# Substitutions in a minibinder against ice-binding protein 1

The target is the BIG2 domain of ice-binding protein 1 from Shewanella frigidimarina, and the binder is a 73-residue minibinder. All structures and changes in binding described here are computed, and none has been checked by experiment.

Target sequence: TALAITPVNPSLAKGLTKQFMATGTYSDGTSPDVTTSVTWSSANTLVATVNASGLASGVAIGSSIITASLGS

Starting design: SSSEEAEEENKAALASFRAQKPEMRRLMAAVKGGKKKVPALFVIPNEHPSKEVQKLKAEMEKMMAEFEKLAEW

The two are predicted to dock like this:
């Protein structure tokens, strides 16, 4: 099982949004869209936020790590 | 002046990038331990980045590339 997300190095002006996508790769060879199934988090919500659907928003100048996680 | 605005923006950018290094290290450790986590580096750029901001951004991008090598799942 593998997990991939796009984009990996987004650069976005303050106040704009970017929709992230997550793809899972499973042993049966399928690679479904799992964007709404993963847990999205932002390490610094003062710089960027992300909602449960993977929509990220730029808040302030800087950087934040956005993480997609399968399994808690 | 615009020089002062650029200095303040670079100061904020630098602090923000520096804060992300330990978070990236924590994620790399979790992935080595088998967690299914994939990071992205989301950047809100300042208009006139200093050389130090540019250097730190490049360091973080390099860590992102190293993460791909560690995250063969």
């Amino acid at each position: 099982t593998a997990l991939a997300i796009t984009p990996v190095n987004p650069s976005l002006a303050k106040g704009l949004t970017k929709q992230f996508m997550a793809t899972g790769t499973y042993s049966d060879g399928t690679s479904p869209d799992v964007t709404t199934s993963v847990t999205w988090s932002s390490a610094n919500t003062l710089v960027a936020t992300v909602n449960a659907s993977g929509l990220a928003s730029g808040v302030a100048i800087g950087s934040s790590i956005i993480t997609a996680s399968l399994g808690s | 002046s615009s020089s002062e605005e650029a200095e303040e923006e670079n100061k904020a950018a630098l602090a923000s990038f520096r804060a992300q290094k330990p978070e990236m290290r924590r994620l790399m450790a979790a992935v080595k331990g088998g967690k299914k986590k994939v990071p992205a580096l989301f950047v809100i750029p300042n208009e006139h980045p200093s050389k130090e901001v540019q250097k730190l951004k490049a360091e973080m991008e390099k860590m992102m590339a190293e993460f791909e090598k560690l995250a063969e799942w």

The binder lays a strand between two stretches of the target, making backbone hydrogen bonds to both. K36, V38, A40, F42 and I44 pair with target L70, A68, I66, S64 and G62, while L41 and V43 bond to target V8, P10 and L12. The side chains of V38, A40, F42 and I44 face a largely nonpolar surface. Alongside the strand, the binder's first helix rests against target residues I61 to I65.

Each trial is compared with the template, the best design so far. Residues belong to the binder unless marked as the target's.

1. Q20A and I44F together are predicted to weaken binding greatly. In the first helix, Q20 hydrogen-bonds to the backbone of target I65, whereas alanine only grazes the surface. At the end of the strand, F44 keeps the contacts of isoleucine and adds target L12, A13 and V59. Touching more residues is thus no guarantee of a better design. The lost bond, the bulky ring or both may be responsible.

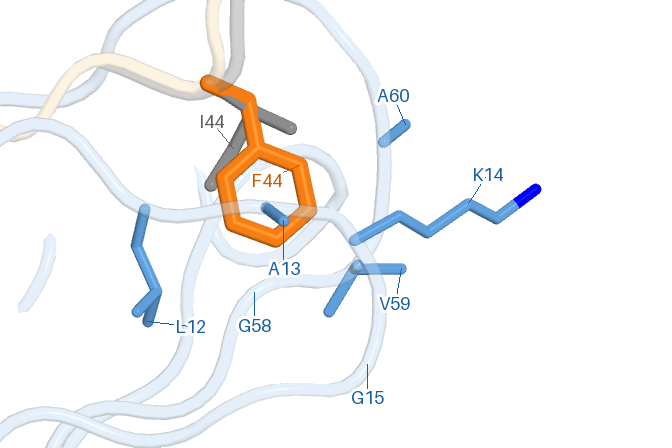
I44F beside target L12, K14 and G58 to A60, with the old side chain gray, the new one orange and target residues blue. These views use one predicted model apiece and draw its polar contacts as dashes; a bond that most other predictions lack is treated as absent in the text.

2. With V38Y and L41N, both in the strand, the design ranks lower. Y38 adds target A4 to valine's contacts with target L3 and I5, and N41 keeps the backbone bond to target V8. These contacts do not explain the decline, although asparagine generally favors strands less than leucine does.

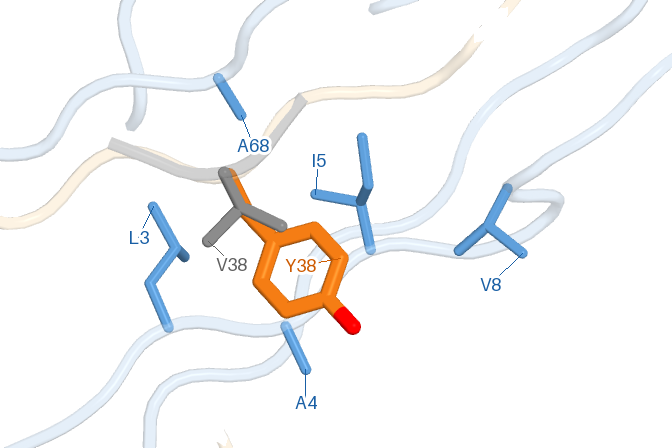
V38Y next to target L3, A4, I5 and A68.

3. The predicted effect of S16N with A30S, both in the first helix, is negative. S16 hydrogen-bonds to the backbone of target S63, while the longer asparagine bonds instead to target N44 and the backbone of target I61. Position 30 has no lasting contact in either form. The rearranged bonds may seat the helix less well, since Q20 also stops packing against target I65.

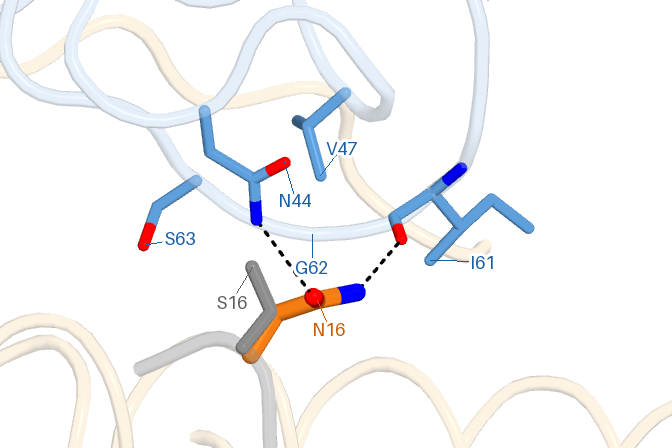
S16N among target N44, V47, I61, G62 and S63.

4. Combining Q20D with K37L gives a design that is inferior by the score. D20 trades glutamine's bond to the backbone of target I65 for a bond to target S63. On the strand, L37 still lies against target T67 and S69, but cannot make lysine's hydrogen bond to the latter. A nonpolar side chain may be a poor partner for these hydroxyl-bearing residues, though the trial does not separate the substitutions.

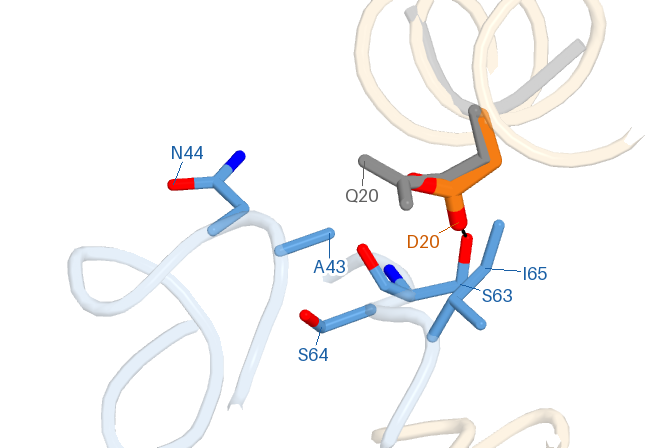
Q20D near target S63, S64 and I65.

5. After E9D and F42I, predicted binding is about unchanged. Helix residue 9 touches target I61 in both forms. In mid-strand, isoleucine retains target P10, L12 and I66 and adds packing against target S64, but gives up the ring's contacts with target F20, A48, A56 and G58. The long reach of phenylalanine therefore seems dispensable. The starting design remains the template.

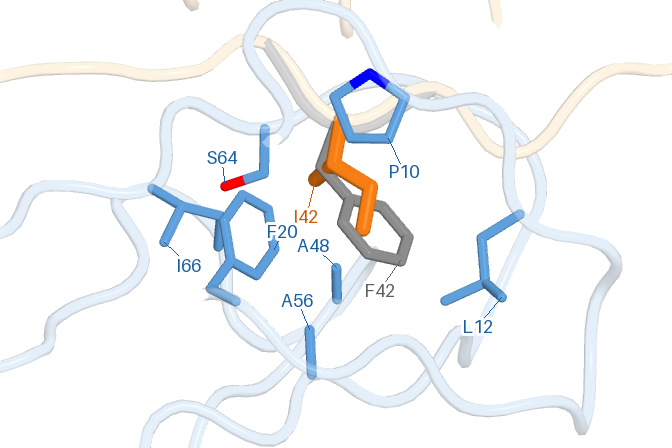
F42I facing target P10, L12, F20 and I66.

6. The variant carrying F17N and Q20W ranks far lower. F17 rests on target S63, and asparagine replaces that packing with hydrogen bonds. One helical turn along, W20 touches target I65 but lacks glutamine's bond to its backbone and the contacts with target S63 and S64. Polar groups must shed water to bond at an interface, so the new bonds may not repay what is lost.

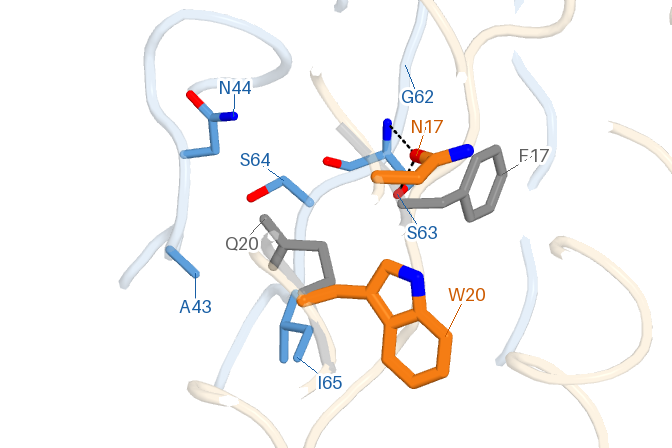
Q20W and F17N alongside target G62 to I65.

7. K37F and A40Y are predicted to weaken binding sharply. In the template strand, K37 hydrogen-bonds to target S69, and the methyl group of A40 fits against target V8 and F20. The variant cannot be placed reliably on the target, so its contacts are unknown. Tyrosine may be too large for the space alanine occupies, and losing lysine may add to the cost.

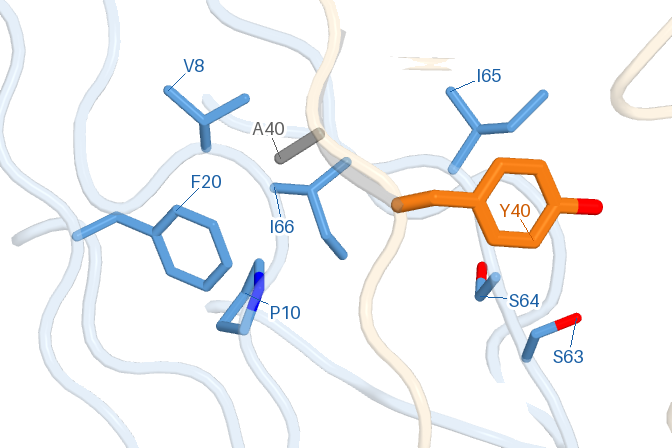
A40Y with target V8, P10, F20 and I66.

8. F42V paired with W73Q is predicted to strengthen binding. V42 keeps the backbone bond to target S64 and fits against target P10, L12, F20 and I66, a subset of phenylalanine's neighbors. At the binder's C terminus, W73 touches target A2 and L3, whereas Q73 finds no stable partner. Valine's preference for strands may help, but the similarly branched isoleucine brings no gain in trial 5, so W73Q may matter too. Both substitutions enter the template.

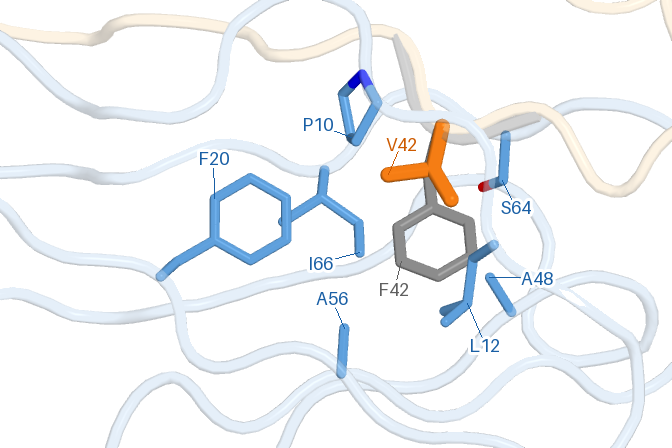
F42V amid target P10, L12, F20 and I66.

9. With Q20D and E68Q, the design ranks slightly higher. D20 again hydrogen-bonds to target S63 in place of the backbone of target I65. In the second helix, E68 only brushes target V8, while Q68 settles against it, perhaps because a neutral amide is easier to place beside a nonpolar group. Q20D also appears in trial 4, so the differing outcomes point to its partner substitution or the changed template. This pair is carried forward.

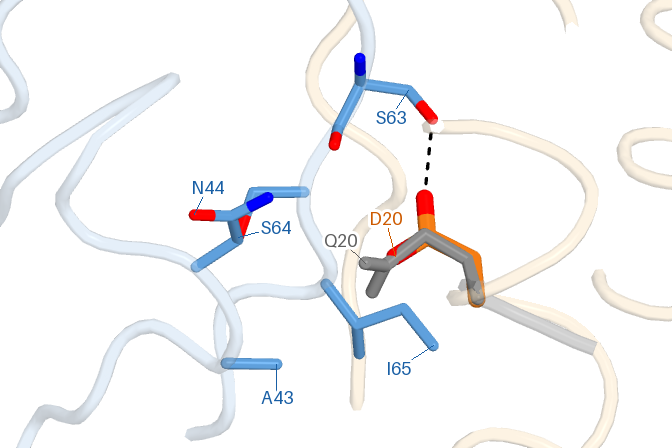
Q20D with target A43, N44 and S63 to I65.

10. P22K and I44V leave predicted binding essentially where it was. Helix position 22 makes no persistent contact before or after. V44 loses target G58 but keeps target K14, V47, A60 and I61, suggesting that a smaller branched aliphatic residue can do much the same job. The template is retained.

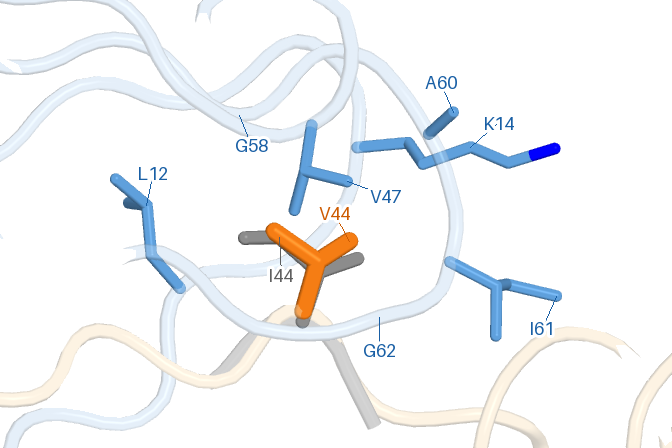
I44V beside target K14, V47, G58, A60 and I61.

11. For V38F with I44Y, the predicted effect is negative. F38 reaches target A4, as tyrosine does in trial 2. Y44 gains target V59 but loses isoleucine's contacts with target K14 and V47. Both keep their backbone bonds, so side-chain fit is a plausible cause. Every variant so far with a ring at either position ranks lower, though always with a second substitution present.

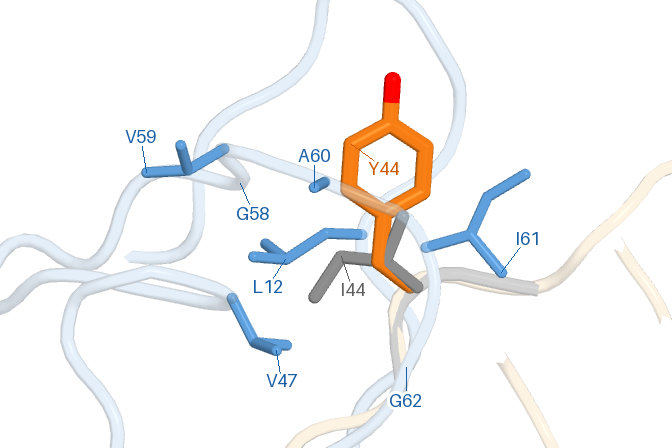
I44Y near target V47 and G58 to G62.

12. A12W and V38Q produce a design about level with the template by the score. In the first helix, A12 lightly touches target I61, and the much larger tryptophan makes no consistent contact. Q38 preserves valine's packing against target L3 and I5 and adds a hydrogen bond to the backbone of target L3. A flexible polar residue appears tolerable here, but neither substitution is kept.

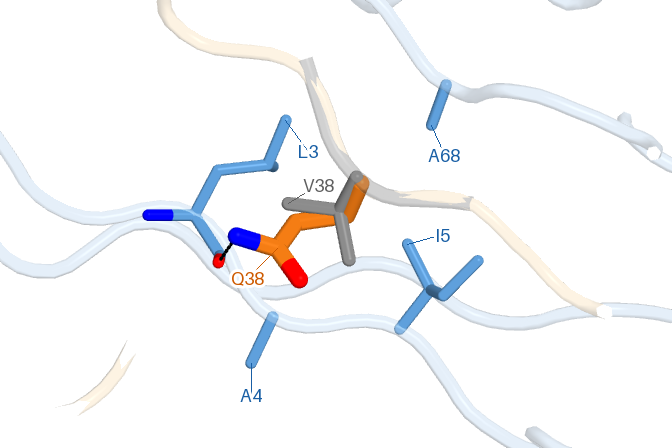
V38Q next to target L3, A4, I5 and A68.

13. When I44D is combined with N46L, predicted binding is greatly reduced. D44 hydrogen-bonds to the backbone of target K14, but of isoleucine's packing partners only target I61 remains. Loop residue 46 touches target I61 either way. The likeliest explanation is that a short, charged side chain covers this mostly nonpolar patch poorly and is costly to remove from water.

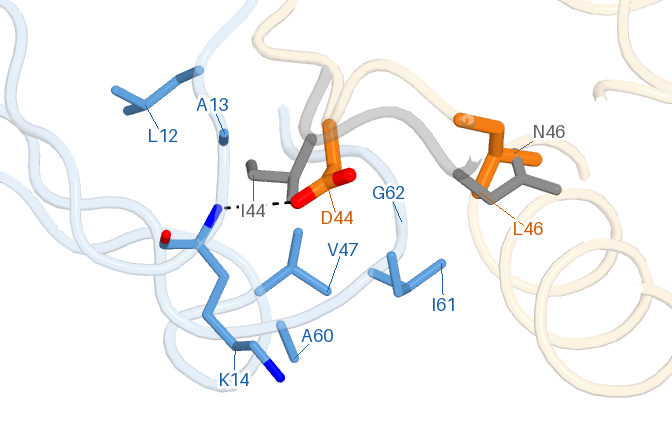
I44D and N46L with target K14, V47, A60 and I61.

14. The design with M24L and P39S is superior by the score. In the first helix, leucine takes over methionine's contact with target I65. In the strand, P39 only skims target I5 and I65 to T67, whereas S39 hydrogen-bonds to target T67. Its neighbors also gain contacts, V38 with target A4 and A40 with target I5. Proline restricts the backbone, so replacing it may let the strand sit better, although L24 could contribute as well. Both substitutions join the template.

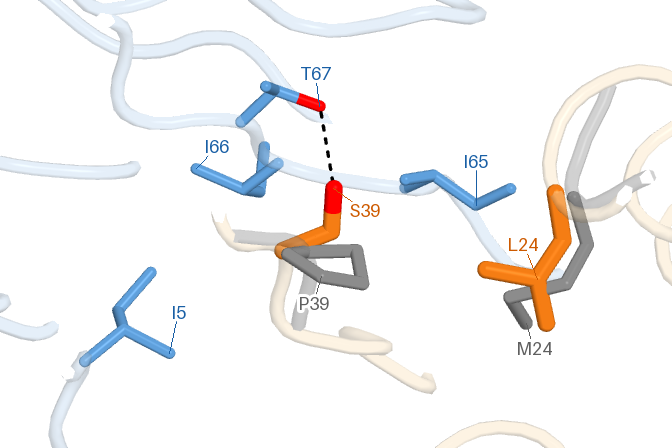
P39S and M24L beside target I5, I65, I66 and T67.

15. F17N together with E61T has a strongly negative predicted effect. In the template, F17 rests on target S63, and E61 in the second helix touches target N9. The variant's placement is too uncertain for its contacts to explain the result. F17N also accompanies a large decline in trial 6, which suggests that the ring helps position the first helix, though neither trial isolates it. The template stands.

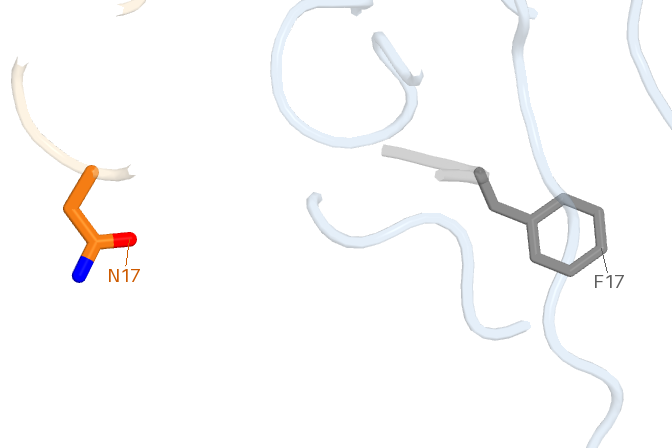
F17N, with the old binder laid onto the new pose and no target residue near enough to be drawn.

The best design overall comes from trial 14. It carries Q20D, M24L, P39S, F42V, E68Q and W73Q, ranks far higher than the starting design, and has a confidently predicted interface.

Final design: SSSEEAEEENKAALASFRADKPELRRLMAAVKGGKKKVSALVVIPNEHPSKEVQKLKAEMEKMMAEFQKLAEQ

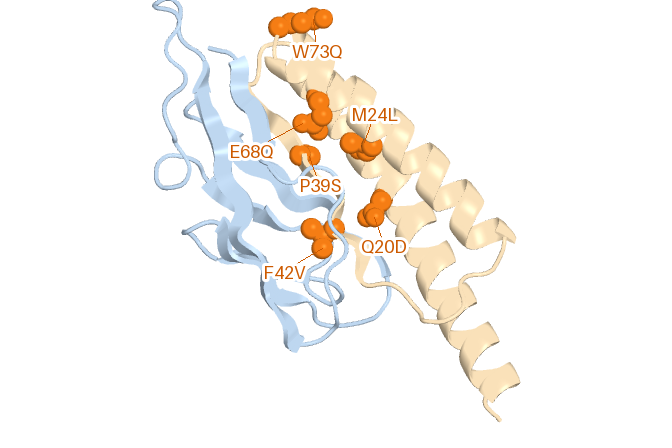
The whole final complex, with the target pale blue, the binder pale orange and the side chains that differ from the start as orange spheres.

Against this target, the predictions favor a binder strand, residues 36 to 44, that pairs with the target's backbone along both edges and presents compact side chains. They favor alanine at 40 against target V8 and F20, valine at 42 against target L12, F20 and I66, and isoleucine or valine at 44 against target V47, A60 and I61. Valine suits position 38, where glutamine also seems tolerated. On the strand's other face, K37 and S39 offer polar partners to target S69 and T67.

In the favored design, the helices support this strand. S16 and D20 hydrogen-bond to target S63, F17 rests on the same residue, L24 covers target I65, and the neutral Q68 lies against target V8.

The predictions disfavor aromatic rings at 38, 40 and 44, aspartate at 44, nonpolar replacements for K37, asparagine at 16 or 17, and alanine or tryptophan at 20. Because the substitutions come in pairs, each preference is an inference, best supported where several trials agree.